# A minibinder against a Providencia winged helix-turn-helix protein

An arginine on one of the target's helices marked the site, meeting an aspartate, two aromatic rings and another arginine from the starting binder. The target was a winged helix-turn-helix domain-containing protein from Providencia, and the binder was a three-helix minibinder of 69 residues. All structures and changes in binding described here were predicted, not measured.

Target sequence: MNYLINNHINYDSHQGLLYTDDINDALKLTTTLNRLLLVLVQNNHDIVDRETILRRVWEEHNQVVSDNNLNSSVSVLRRHLSSFSDDEIITTVPKVGFKFSAGLKIENGREEINDNSDELLFTTDLEIPLHRKCSKVLKHKRLEIKKTTC

Starting binder: MSFLEEVRAEFRRVADAANDGSDEAFDRLGRLNNRILLAMARAGASDSTQERVQQIFLSFYDELERRRQ

Mutations were always in the binder. Each mutant was made from, and compared with, the reference: the best design up to that point.

## Helix 3 and its approaches

With R35->F/S46->Y, the binder's predicted hold on the target loosened. Neither R35 in helix 2 nor S46 in the following loop had a steady target contact, and the mutant could not be placed reliably, so contacts left the loss unexplained.

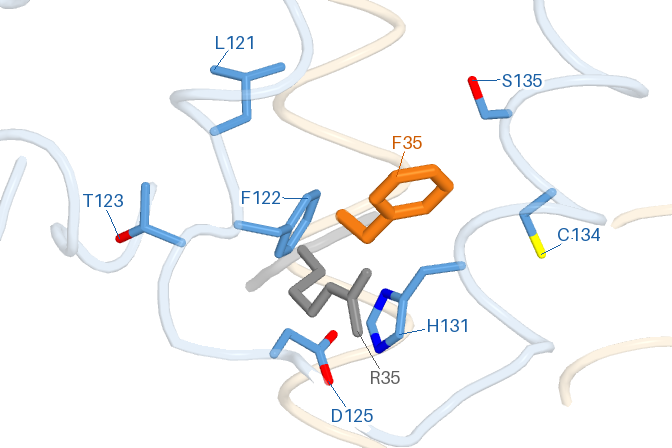
R35->F near target L121, F122 and H131, with the old side chain gray, the new one orange and target residues blue. Dashes in these pictures mark polar contacts in a single prediction; the text goes by what most predictions agree on, which may be fewer bonds.

F3->I/D47->T was worth a look because it greatly impaired predicted binding. In helix 1, F3 had rested against target L138, while D47 in helix 3 had hydrogen-bonded to target T31. No dependable pose emerged, and the two effects could not be separated.

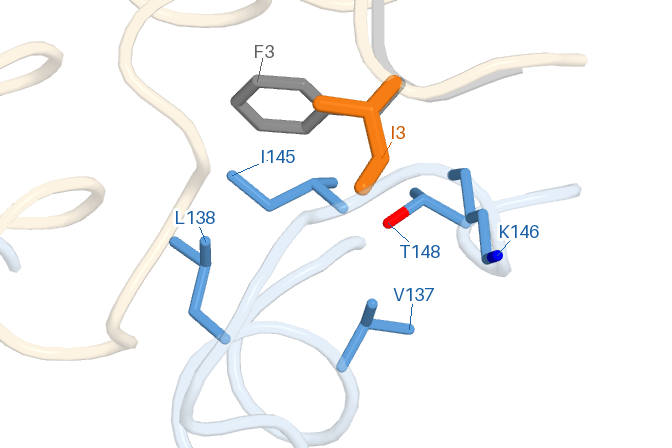
F3->I laid onto the earlier pose, near target V137, L138 and I145.

With T49->A, the binder was predicted to hold the target far more firmly. Neither side chain at this helix 3 position touched the target steadily, though the pose shifted. Alanine suits helices better than threonine does, so the benefit may have come through the binder's own fold. This mutant became the reference.

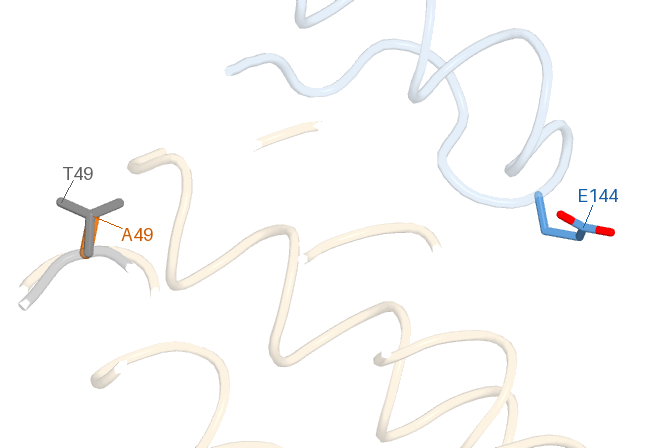
T49->A, with target E144.

Judged against the reference, F57->S conferred much weaker computed binding. The helix 3 ring had lain against target V76, and the mutant had no reliable pose. A small, polar serine probably could not cover that hydrophobic side chain.

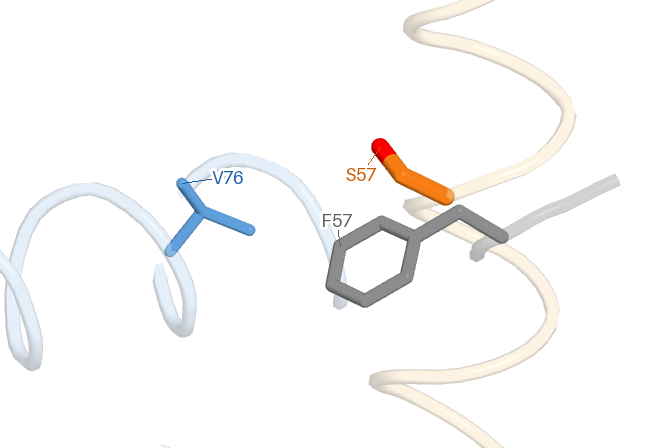
F57->S, with target V76.

With Y61->Q, the modelled hold loosened. This helix 3 tyrosine had hydrogen-bonded to target S75 and R79 while lying against S75 and V76. Glutamine, in a different pose, kept only a hydrogen bond to R79, which suggested that the ring's fit on the target helix mattered.

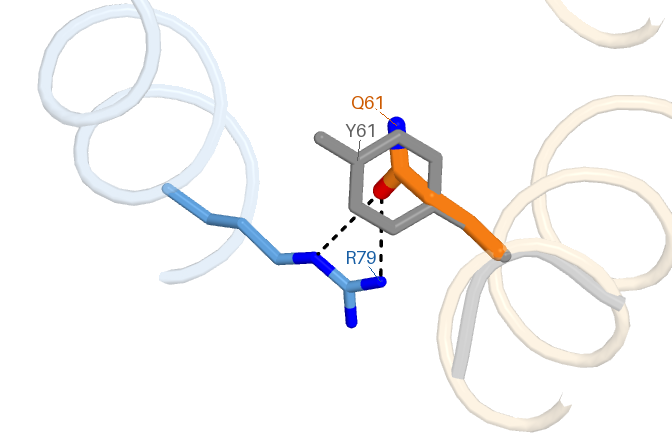
Y61->Q beside target R79, with the old binder laid onto the new pose.

## Helix 1 and the face of helices 2 and 3

E6->L merited a look because it hardly moved predicted binding. The pose shifted, but neither glutamate nor leucine at this helix 1 position engaged the target steadily. The mutation was not kept.

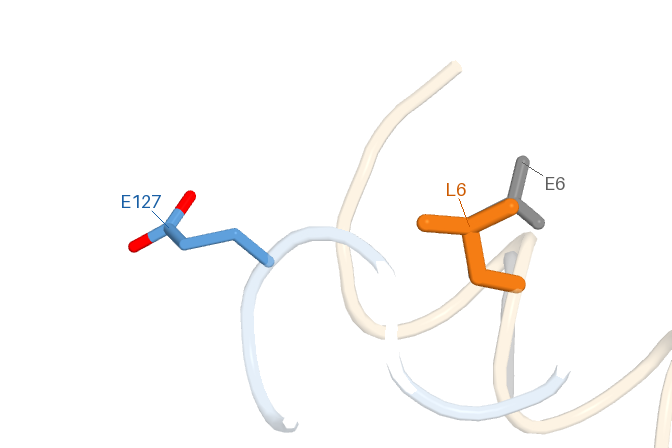
E6->L near target E127, with the old binder laid onto the new pose.

With L38->F/E51->A, the binder was expected to hold the target less firmly. In helix 2, L38 had touched target K28, and in a different pose phenylalanine also reached target L17, I113 and D115. In helix 3, E51 had hydrogen-bonded to the backbone of target T31 and T32 and to the T32 side chain, whereas alanine only grazed target T30. Losing those bonds was a plausible cost, but either mutation could have contributed.

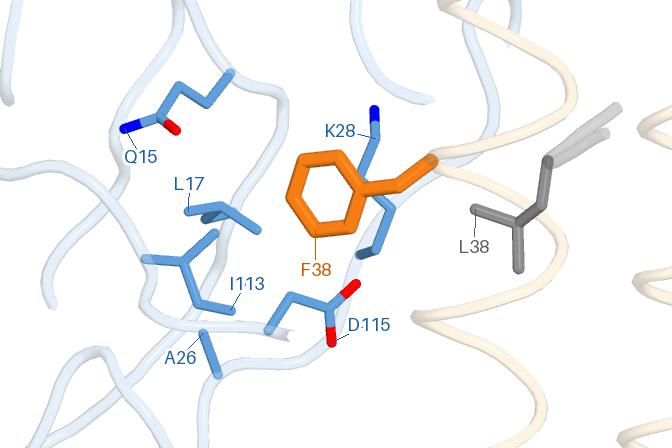
L38->F among target L17, K28, I113 and D115.

Compared with the reference, M1->T/Q55->N gave greatly diminished predicted binding. The binder's first residue had no steady target contact in either form. In helix 3, Q55 had hydrogen-bonded to target N69, and the shorter asparagine lost that bond as the pose shifted. Whether this caused the decline remained unclear.

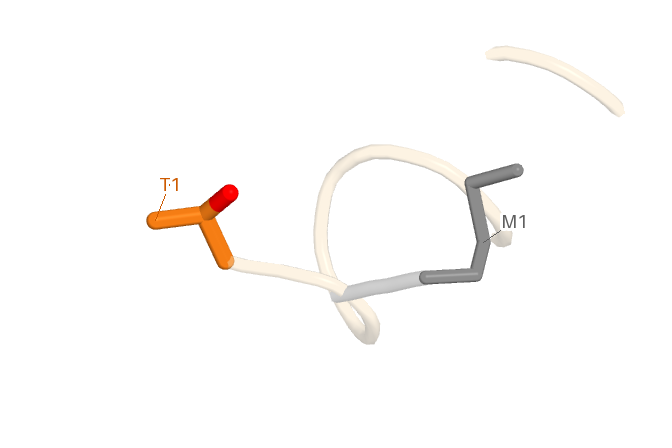
M1->T, with the old binder laid onto the new pose and no target residue close enough to draw.

With E10->Q, the computed hold was essentially unchanged, and the reference stayed. Neither residue at this helix 1 position made a lasting target contact. The shifted pose separated binder F3 from target L138, suggesting that this contact was dispensable.

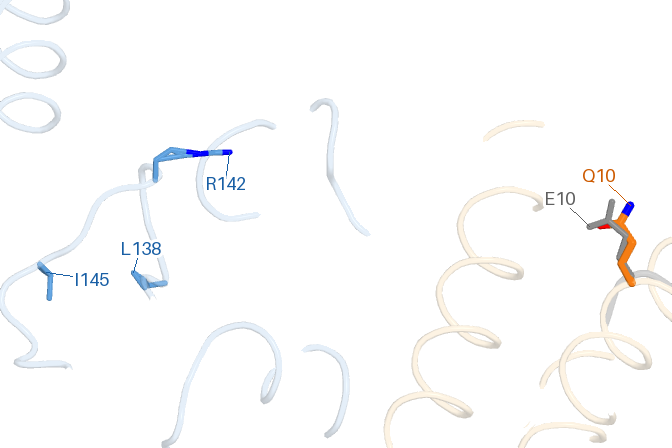
E10->Q, with target L138, R142 and I145.

F3->L/L58->F deserved attention because it severely impaired modelled binding. F3 had touched target L138, and L58 in helix 3 had sat against target S72. The mutant could not be positioned with confidence. A ring may have been too bulky beside the target helix, though L58->F was never tested alone.

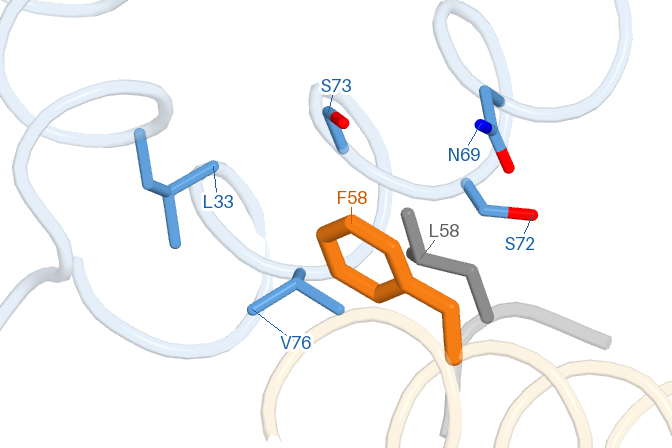
L58->F among target N69, S72, S73 and V76.

With N34->K, the binder held the target far less firmly in the prediction. From helix 2, N34 had hydrogen-bonded to the backbone of target A26 and K28 and nestled against L27 between them. Lysine yielded no trustworthy pose. An amide can both donate and accept hydrogen bonds, so it probably matched this loop in a way that the longer, donor-only lysine could not.

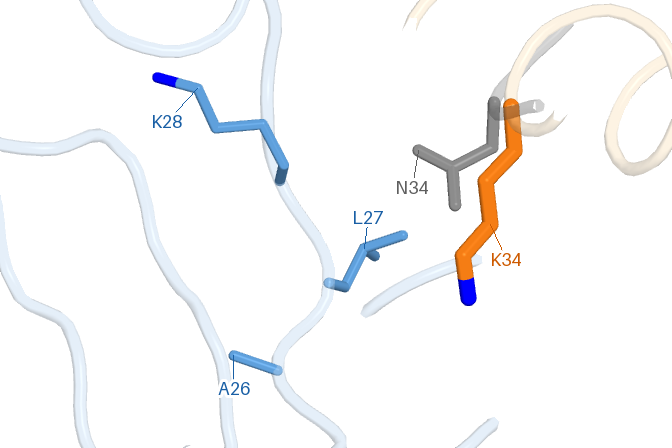
N34->K beside target A26, L27 and K28.

## The rim of the interface

Judged against the reference, E10->I/D23->E conferred no clear change in predicted binding and was not carried forward. In helix 2, glutamate preserved the aspartate's salt bridge to target R79. As the pose shifted, the previously unengaged binder position 10 met target I128, and binder L32 met target L126, without net benefit.

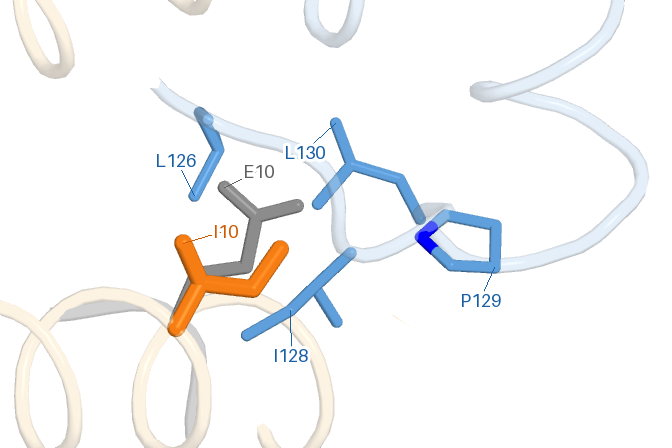
E10->I near target L126 and I128, with the old binder laid onto the new pose.

With E6->Q/S48->E, the predicted hold tightened, and this mutant became the reference. Neither original residue had a steady target contact. Q6 only brushed target L126 and E127, and E48 in helix 3 found no lasting partner. In the shifted pose, binder M40 met target I128 and binder D62 hydrogen-bonded to target N68, while binder F3 left target L138. The gain may have been indirect and could not be assigned to either mutation.

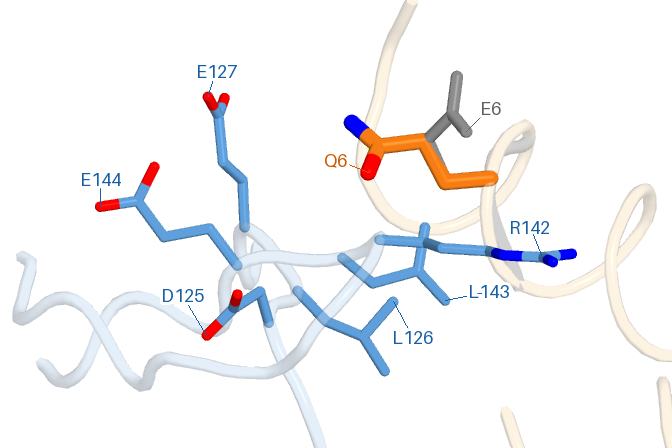
E6->Q near target L126 and E127, with the old binder laid onto the new pose.

A15->F was worth a look because it improved computed binding, making it the new reference. Contacts did not explain this, since neither side chain at this helix 1 position touched the target steadily. The shifted pose even lost binder M40's contact with target I128 and binder Q55's hydrogen bond to target N69, so neither appeared essential.

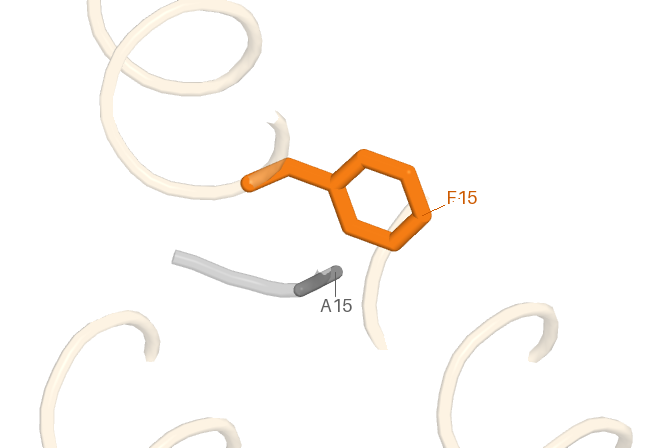
A15->F, with no target residue close enough to draw.

## The target's K28 loop and R79 helix

With L38->F alone, the modelled binder held the target less firmly. The ring kept leucine's contact with target K28 and added target L17 and A26, while binder F3 reached target I128. However, the pose shifted and binder E51 lost its bond to the backbone of target T31. Both mutants carrying F38 fared worse, perhaps because its bulk displaced the binder.

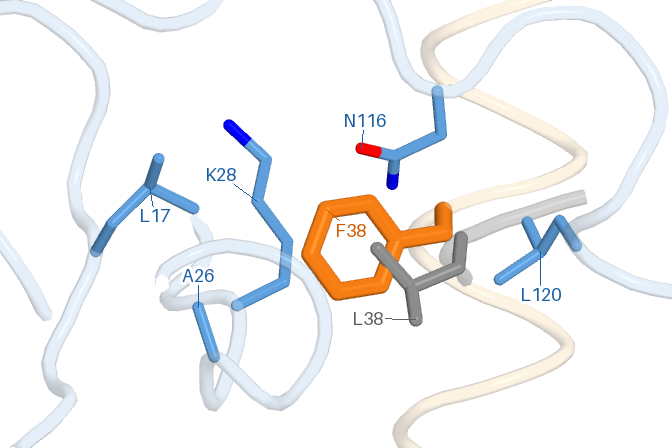
L38->F beside target L17, A26 and K28.

Set against the reference, Y61->E conferred sharply diminished predicted binding. Tyrosine had hydrogen-bonded to the backbone and side chain of target S75 and covered S75 and V76. Glutamate instead formed a salt bridge with target R79 in a different pose. As with glutamine, a polar link to the arginine apparently could not replace the tyrosine's contacts.

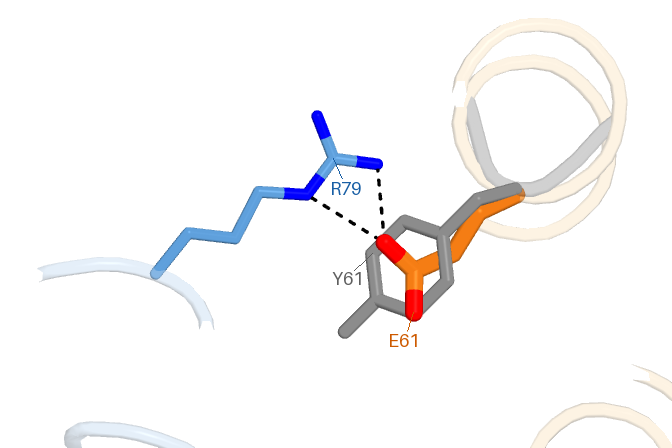
Y61->E beside target R79, with the old binder laid onto the new pose.

With I36->W/Q54->L, the expected hold loosened greatly. I36 in helix 2 had leaned on target L143, and Q54 in helix 3 on target T30. No reliable pose remained. Tryptophan's bulk or the loss of an amide beside threonine could have been responsible, but neither was isolated.

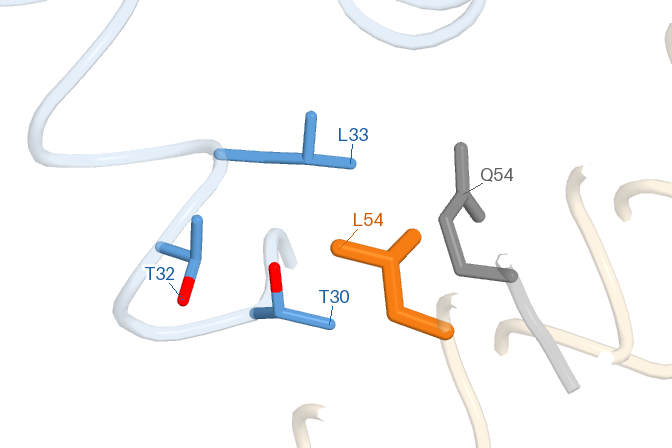
Q54->L, with target T30, T32 and L33.

## The whole interface

The best design in the series carried E6->Q/A15->F/S48->E/T49->A and was predicted to bind far better than the start, with a confidently modelled interface.

Final binder: MSFLEQVRAEFRRVFDAANDGSDEAFDRLGRLNNRILLAMARAGASDEAQERVQQIFLSFYDELERRRQ

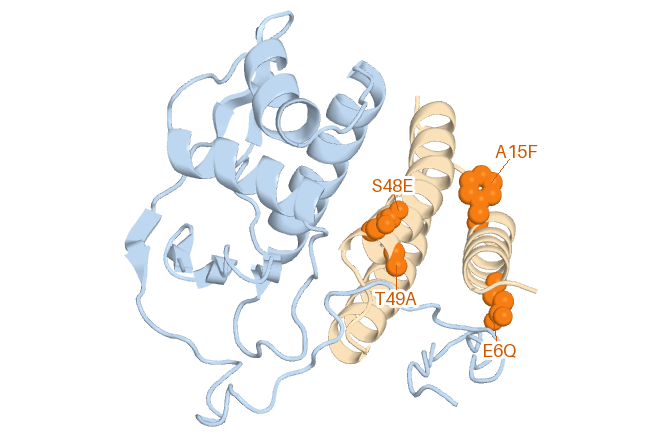
The final complex, with the target pale blue, the binder pale orange and side chains that differ from the start as orange spheres.

None of the retained mutations made a firm target contact. The predictions favored preserving the central binding face and varying positions outside it.

Along the target's loop and the start of the following helix, they favored an amide at binder position 34 to pair with the backbone, and leucine over phenylalanine at 38. They also supported keeping binder D47 and E51 as hydrogen-bond acceptors for target T31 and T32, and binder Q54 against target T30, though only through paired mutations.

Along the target helix bearing R79, they favored an aromatic ring at binder position 57, tyrosine at 61 and, less certainly, leucine at 58. Either acid at binder position 23 maintained the salt bridge. The clearest changes to avoid, according to the predictions, were lysine at 34, a bulky ring at 38, and trading the rings at 57 or 61 for smaller polar side chains, even ones able to reach target R79.